Q: The target is peptidyl-prolyl cis-trans isomerase C: MFGWNKKKKTASARHILVSDREQCEALKAVIEAGADFAEVAKQHSTCPSGKNGGDLGSFRERQMVKEFNDVVFSAELHKVHGPVKTQFGYHLIEITERSTDK
The starting binder is an antibody Fv: VH: EVQLQQSGTVLARPGTSVKMSCKASGYTSTMYFMHWVKQRPGQGLEWIGSIEEGTGQTNYKQKFKGKAKLTAVTSASTAYMEVNSLTNEDSAVYYCTRHFFLGVKFYWGQGTLVTVSA VL: DIQMTQTTSSLSASLGDRVTIGCRASQDISNYLNWYQQKPDGAVRLLIYYANDLGSGVPSRFSGSGSGTHFSLTISNLEQEDIGTYFCHQHDNYKLTFGSGTKLEIK

Structure prediction before any mutation:
Amino acid sequence: MFGWNKKKKTASARHILVSDREQCEALKAVIEAGADFAEVAKQHSTCPSGKNGGDLGSFRERQMVKEFNDVVFSAELHKVHGPVKTQFGYHLIEITERSTDK
Amino acid sequence: EVQLQQSGTVLARPGTSVKMSCKASGYTSTMYFMHWVKQRPGQGLEWIGSIEEGTGQTNYKQKFKGKAKLTAVTSASTAYMEVNSLTNEDSAVYYCTRHFFLGVKFYWGQGTLVTVSA
Amino acid sequence: DIQMTQTTSSLSASLGDRVTIGCRASQDISNYLNWYQQKPDGAVRLLIYYANDLGSGVPSRFSGSGSGTHFSLTISNLEQEDIGTYFCHQHDNYKLTFGSGTKLEIK
């Protein structure tokens, strides 16, 4: 156990996905001005996770597409990041948990 | 830990249809995509199409539109492919392969052999 | 559509050899490339994902490299169990495409 305890980091995140960059920027501004992230996700996200406030659950480092992964595993927790472009569109991302570095 | 179990070998007559299944174990999630892939004997892998398991939304390679039909029952973690109007050209092993929406890892089923003969 | 090219269709090598299999994409696919081994019985095993990450339970003698348009799979210290056909797979978009495969035989 001890001699190989280096594990990939894990994180939990929620996101909002839209197809239009300008819409993504506008939604970010509304959330930063006080709108509830989960309610904005329910109303505007094109991802099925929007029904649950954008929640993606927990996942390990390098298991998601690079652009998403890099934000989740480097950016500040509990802040809205984006727009982040992936092959799926433009994301707003909030990291809700991340394992401590070892 | 994710396993995909595909339905068994099919022997079919030309002009009939076959419906095969792919069941995922170890996860419950609406955020997965299931892809289907064809491999004729001695040939490479050819993408047929995909289904988003949570919404039922599908995409097909043009040559398989109207030929293959993808469906999913999310509560049972099972996807299906129906291939109609079978000919000898449909004799192949059919694989399902699954990934999380934003994921880069693909998990593969063991394949379903379909043999079409008169 | 993104074309995936494996120019070597078959490869004959001896036990203990180091072999390298190449794969090229017709456009930049970043790191969205996986490598698979297909056993003679048809079973498909993920070897490498994200261009260079090892799949679960895959021996470290397998390695992947490259990004963008040029990728390679290297098998060090070839073993009998490595017989099979090796495919590359791009998933930069939803229309998955595959290399034509490289069949590996032990001479």
What does the target's site look like?

A: It combines nonpolar residues, including L17, P48, M64, V65, F68 and F88, with the basic K8, R62 and K66. Numbering is sequential along each chain, and binder residues are marked VH or VL. All structures and binding outcomes here are computed, not measured.

Q: Any binding penalty from VH L102->Y?

A: Yes, a large predicted penalty. In CDR-H3, VH L102 nestles against target M64, F68, F88 and H91 and shares a backbone hydrogen bond with V65. The variant cannot be placed reliably; this largely nonpolar pocket may not accommodate tyrosine's hydroxyl.

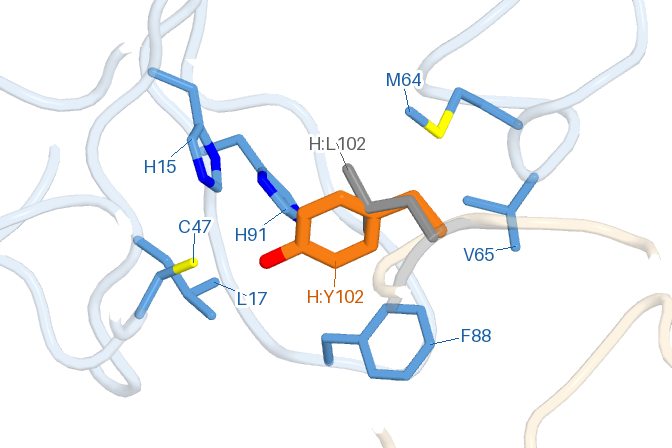
VH L102->Y near target M64, V65, F88 and H91, with old side chains gray, new ones orange and target residues blue. Each close-up shows one of several predicted models, with close polar atoms joined by dashes; the text follows the consensus of the predictions, so the two can differ.

Q: How would binding shift with VH F101->L / VL Y49->R?

A: It would likely weaken. The CDR-H3 ring of VH F101 lies against target L17, C47 and F88, while framework VL Y49 grazes K8 and R62. Lost aromatic surface or charge repulsion could be responsible, but the pose is uncertain and the replacements cannot be separated.

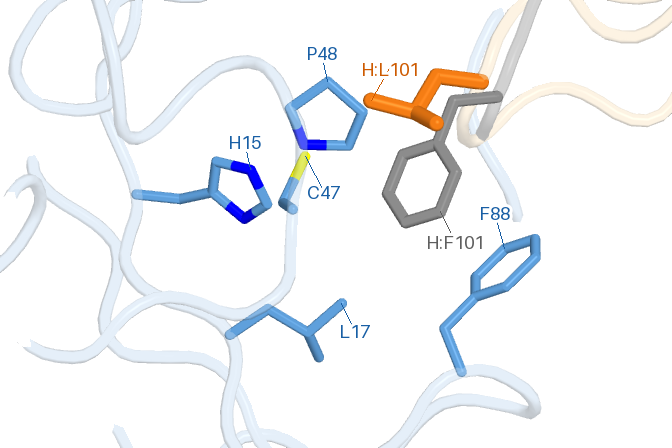
VH F101->L beside target L17, C47 and F88.

Q: Could VH E52->D give a tighter hold?

A: No, the predicted hold stays similar. VH E52, in CDR-H2, rests on target P48. The shorter aspartate keeps the charge without any steady contact, so that packing seems dispensable.

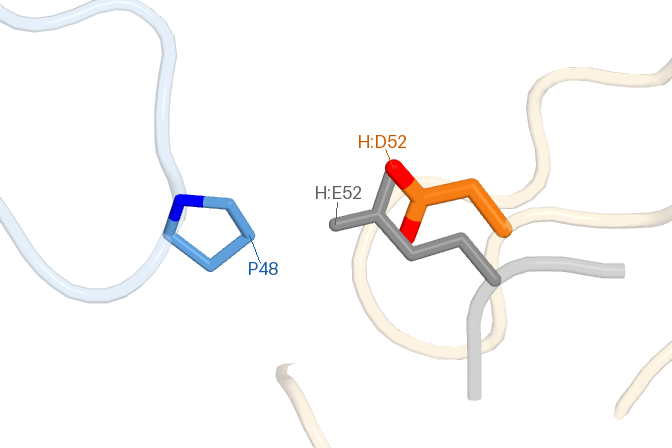
VH E52->D with target P48.

Q: Is VH V104->P a gain-of-affinity replacement?

A: No, it sharply reduces predicted affinity. VH V104, in CDR-H3, touches target Q63 and V65 and hydrogen-bonds to Q63, backbone to backbone. No dependable pose emerges with proline, which lacks an amide hydrogen and may disrupt that pairing or the loop's shape.

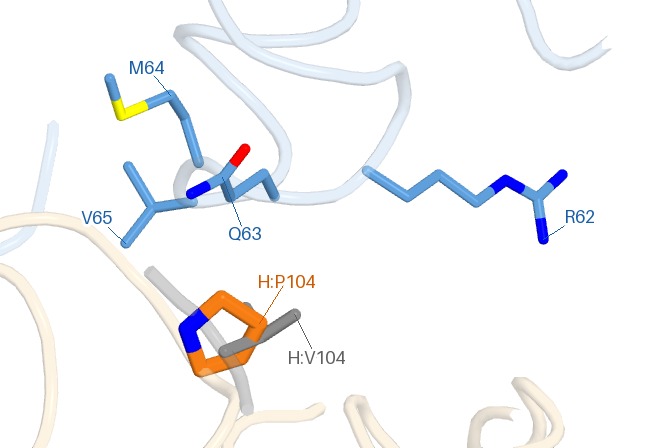
VH V104->P beside target Q63 and V65.

Q: Is VH L102->F / VL Y94->H expected to keep, gain or lose binding?

A: Likely to keep it. VH F102 retains leucine's contacts and also reaches target H15, L56 and the side of V65, though VH F101 leaves F88. In CDR-L3, VL H94 loses tyrosine's faint contact with Q87. A ring apparently fits at VH 102, which points to the hydroxyl as tyrosine's problem there.

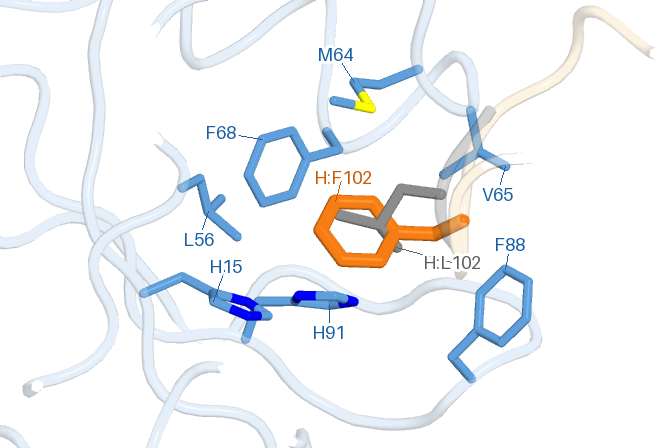
VH L102->F among target H15, L56, M64, F68, F88 and H91.

Q: Is binding impaired by VH E52->V?

A: Yes, it is predicted to be. Valine only brushes target P48, which VH M31 now touches. Since aspartate is tolerated without that contact, losing the acidic group may matter more than losing the packing.

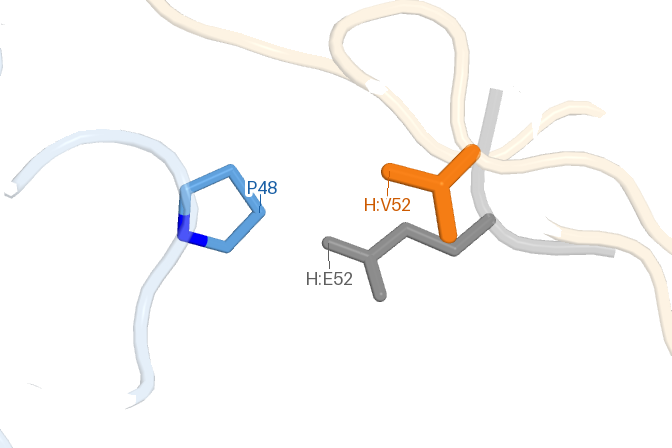
VH E52->V with target P48.

Q: Does VL Y32->M / VL Y50->R carry a penalty?

A: None is predicted, and no bonus either. In CDR-L1, methionine keeps contact with target V65 and touches K66, but loses tyrosine's hydrogen bonds to E67 and the K66 backbone. In CDR-L2, arginine still lies along R62 and K66, reaches N69 and switches its hydrogen bond from the K66 backbone to M64's. It also brings positive charge near R62, so gains and costs may cancel.

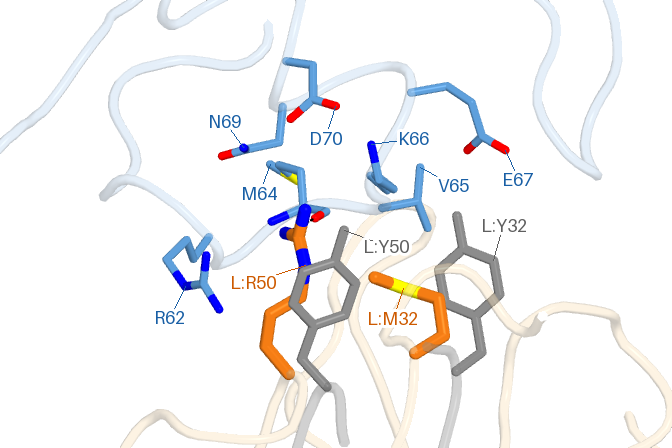
VL Y32->M / VL Y50->R around target R62, M64, V65, K66 and E67.

Q: What would VL D53->T / VL N93->E do to binding?

A: It would likely weaken it. VL D53, in CDR-L2, forms a salt bridge with target R62, whereas VL N93, in CDR-L3, only skims Q87. Losing the bridge is a plausible cause, but the variant has no trustworthy pose and neither replacement is isolated.

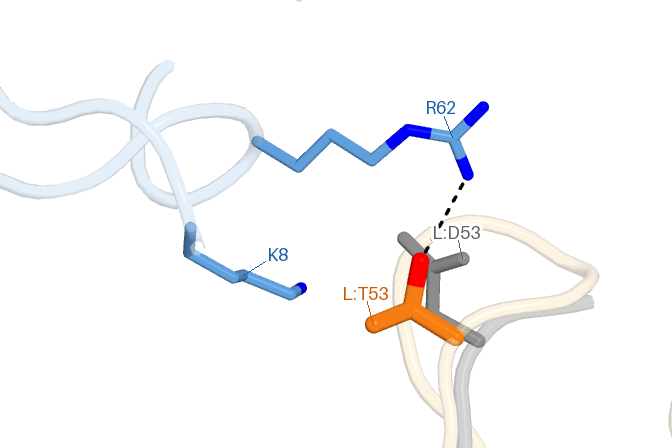
VL D53->T with target K8 and R62.

Q: Could VL Y32->N tighten the hold?

A: Yes, the modelled hold is tighter, and this variant becomes the parent. Asparagine gives up tyrosine's hydrogen bonds to target K66 and E67 and just grazes V65, while VH F101 gains contact with H15. The contacts do not clearly explain the gain.

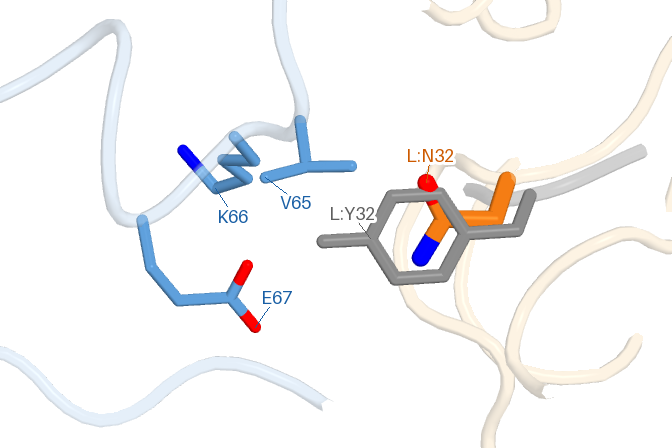
VL Y32->N near target V65, K66 and E67.

Q: Does VH M31->I raise affinity?

A: No, predicted affinity falls. In the new parent, this CDR-H1 methionine reaches target S49 and L56. Isoleucine meets P48 instead, suggesting that a shorter, branched side chain fits this surface less well.

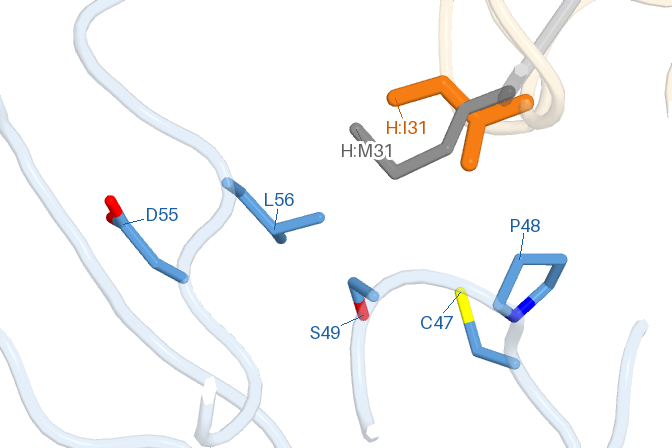
VH M31->I near target P48, S49 and L56.

Q: Should VL D92->Q keep, gain or lose binding?

A: It is likely to keep it, and the parent stays. This CDR-L3 position hydrogen-bonds to target Q87 through its backbone with either residue, which may explain the tolerance.

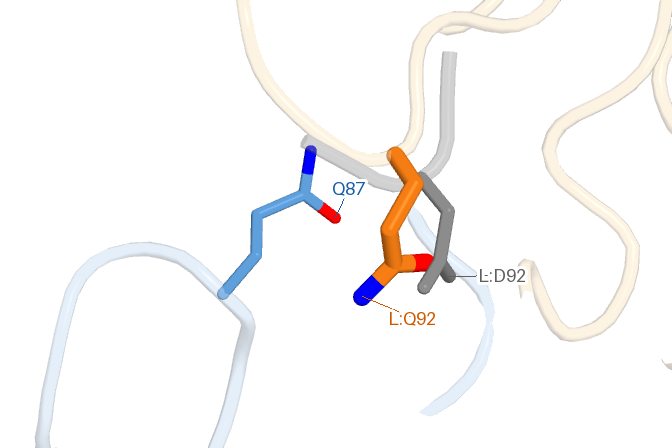
VL D92->Q beside target Q87.

Q: Does VL Y49->R on its own impair binding?

A: Yes, severely, by prediction. The parent's tyrosine hydrogen-bonds to target K8, whereas arginine sets a positive charge beside that lysine. VL N52 also loses its hydrogen bond to R62. Repulsion and lost bonds probably outweigh the new hydrogen bonds from VL Y50 to the M64 and K66 backbones.

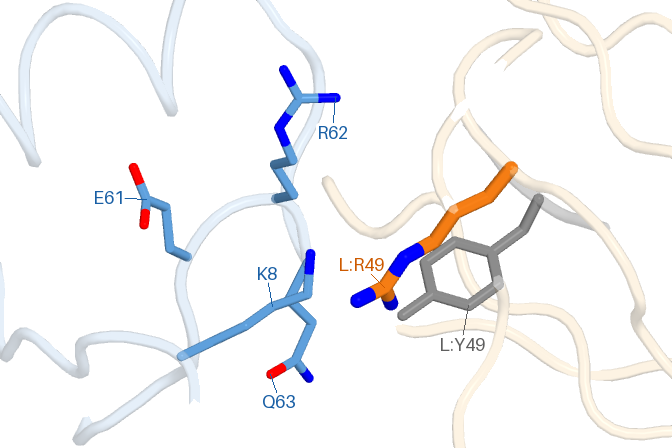
VL Y49->R near target K8 and R62.

Q: Any cost to VL Y94->L?

A: None; it is a predicted bonus, and the replacement joins the parent. Where tyrosine scarcely meets target Q87, leucine hydrogen-bonds to it through the backbone and packs against F88. Histidine makes no steady contact here, so a nonpolar, aliphatic side chain may fit better.

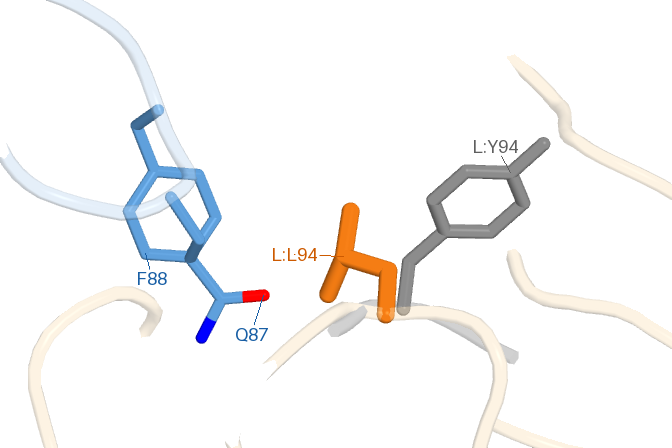
VL Y94->L beside target Q87 and F88.

Q: How would binding respond to VH G54->E?

A: It would probably not shift, so the glycine stays. In CDR-H2, glutamate reaches target P48 where glycine has no steady contact, but that touch apparently adds little.

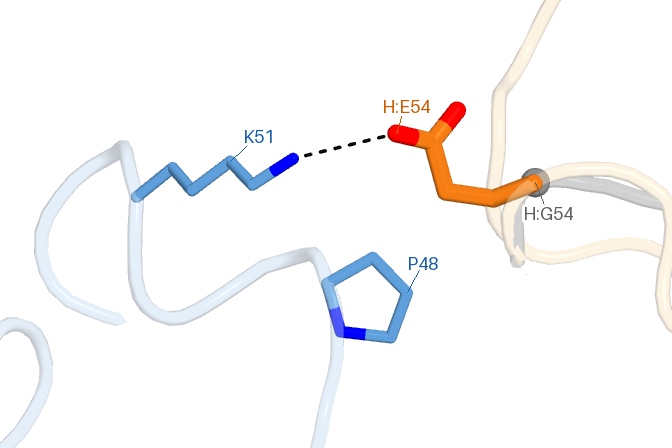
VH G54->E near target P48 and K51.

Q: Could VL Y50->S / VL N52->D give a tighter hold?

A: Yes, a tighter hold is predicted, and both are kept. Serine sheds tyrosine's packing on target R62 and K66 and its backbone hydrogen bond to R62, leaving only a light touch. Its CDR-L2 neighbor VL D52 turns asparagine's hydrogen bond to R62 into a salt bridge. Charge pairing plausibly helps, though neither replacement is tested alone.

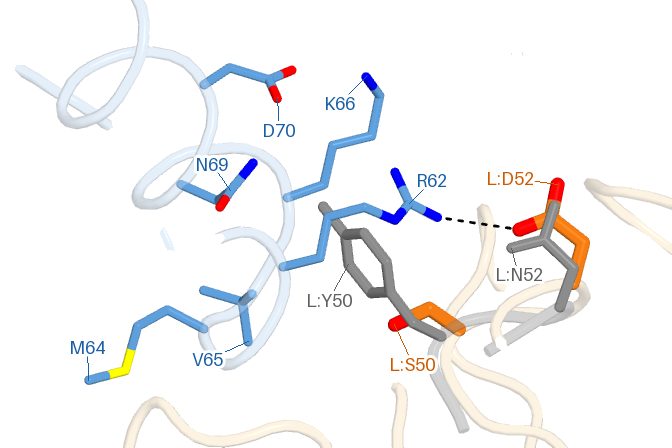
VL Y50->S / VL N52->D near target R62 and K66.

Q: Which design is best overall?

A: The one carrying VL Y32->N / VL Y50->S / VL N52->D / VL Y94->L, with VH unchanged. It has a confidently modelled interface and far better predicted binding than the start: VH: EVQLQQSGTVLARPGTSVKMSCKASGYTSTMYFMHWVKQRPGQGLEWIGSIEEGTGQTNYKQKFKGKAKLTAVTSASTAYMEVNSLTNEDSAVYYCTRHFFLGVKFYWGQGTLVTVSA VL: DIQMTQTTSSLSASLGDRVTIGCRASQDISNNLNWYQQKPDGAVRLLIYSADDLGSGVPSRFSGSGSGTHFSLTISNLEQEDIGTYFCHQHDNLKLTFGSGTKLEIK

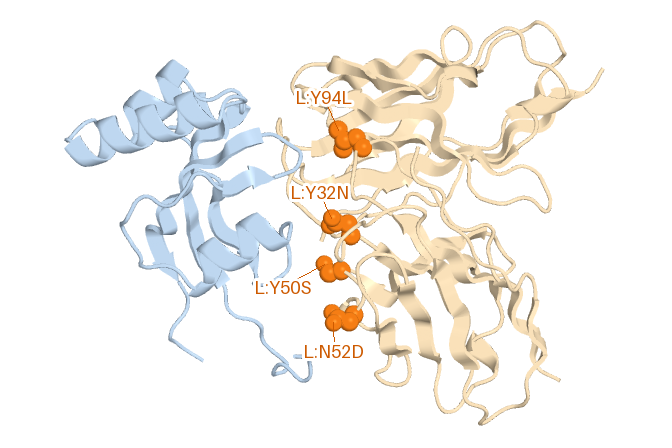
The final complex, with the target pale blue, the binder pale orange and side chains that differ from the start as orange spheres.

Q: What does this target want from a binder?

A: The predictions favor a nonpolar CDR-H3: VH F101 against target C47 and F88, leucine or perhaps phenylalanine at VH 102, and VH V104 pairing with the Q63 backbone. VL L94 adds packing on F88, and flexible VH M31 suits the surface around S49. Facing target K8 and R62, they favor acidic VL D52 and VL D53 alongside hydrogen-bonding VL Y49. Smaller polar residues do well at VL 32 and, paired with VL D52, at VL 50. They disfavor tyrosine at VH 102, proline at VH 104, branched replacements at VH 31 and VH 52, and above all in the basic patch, arginine at VL 49.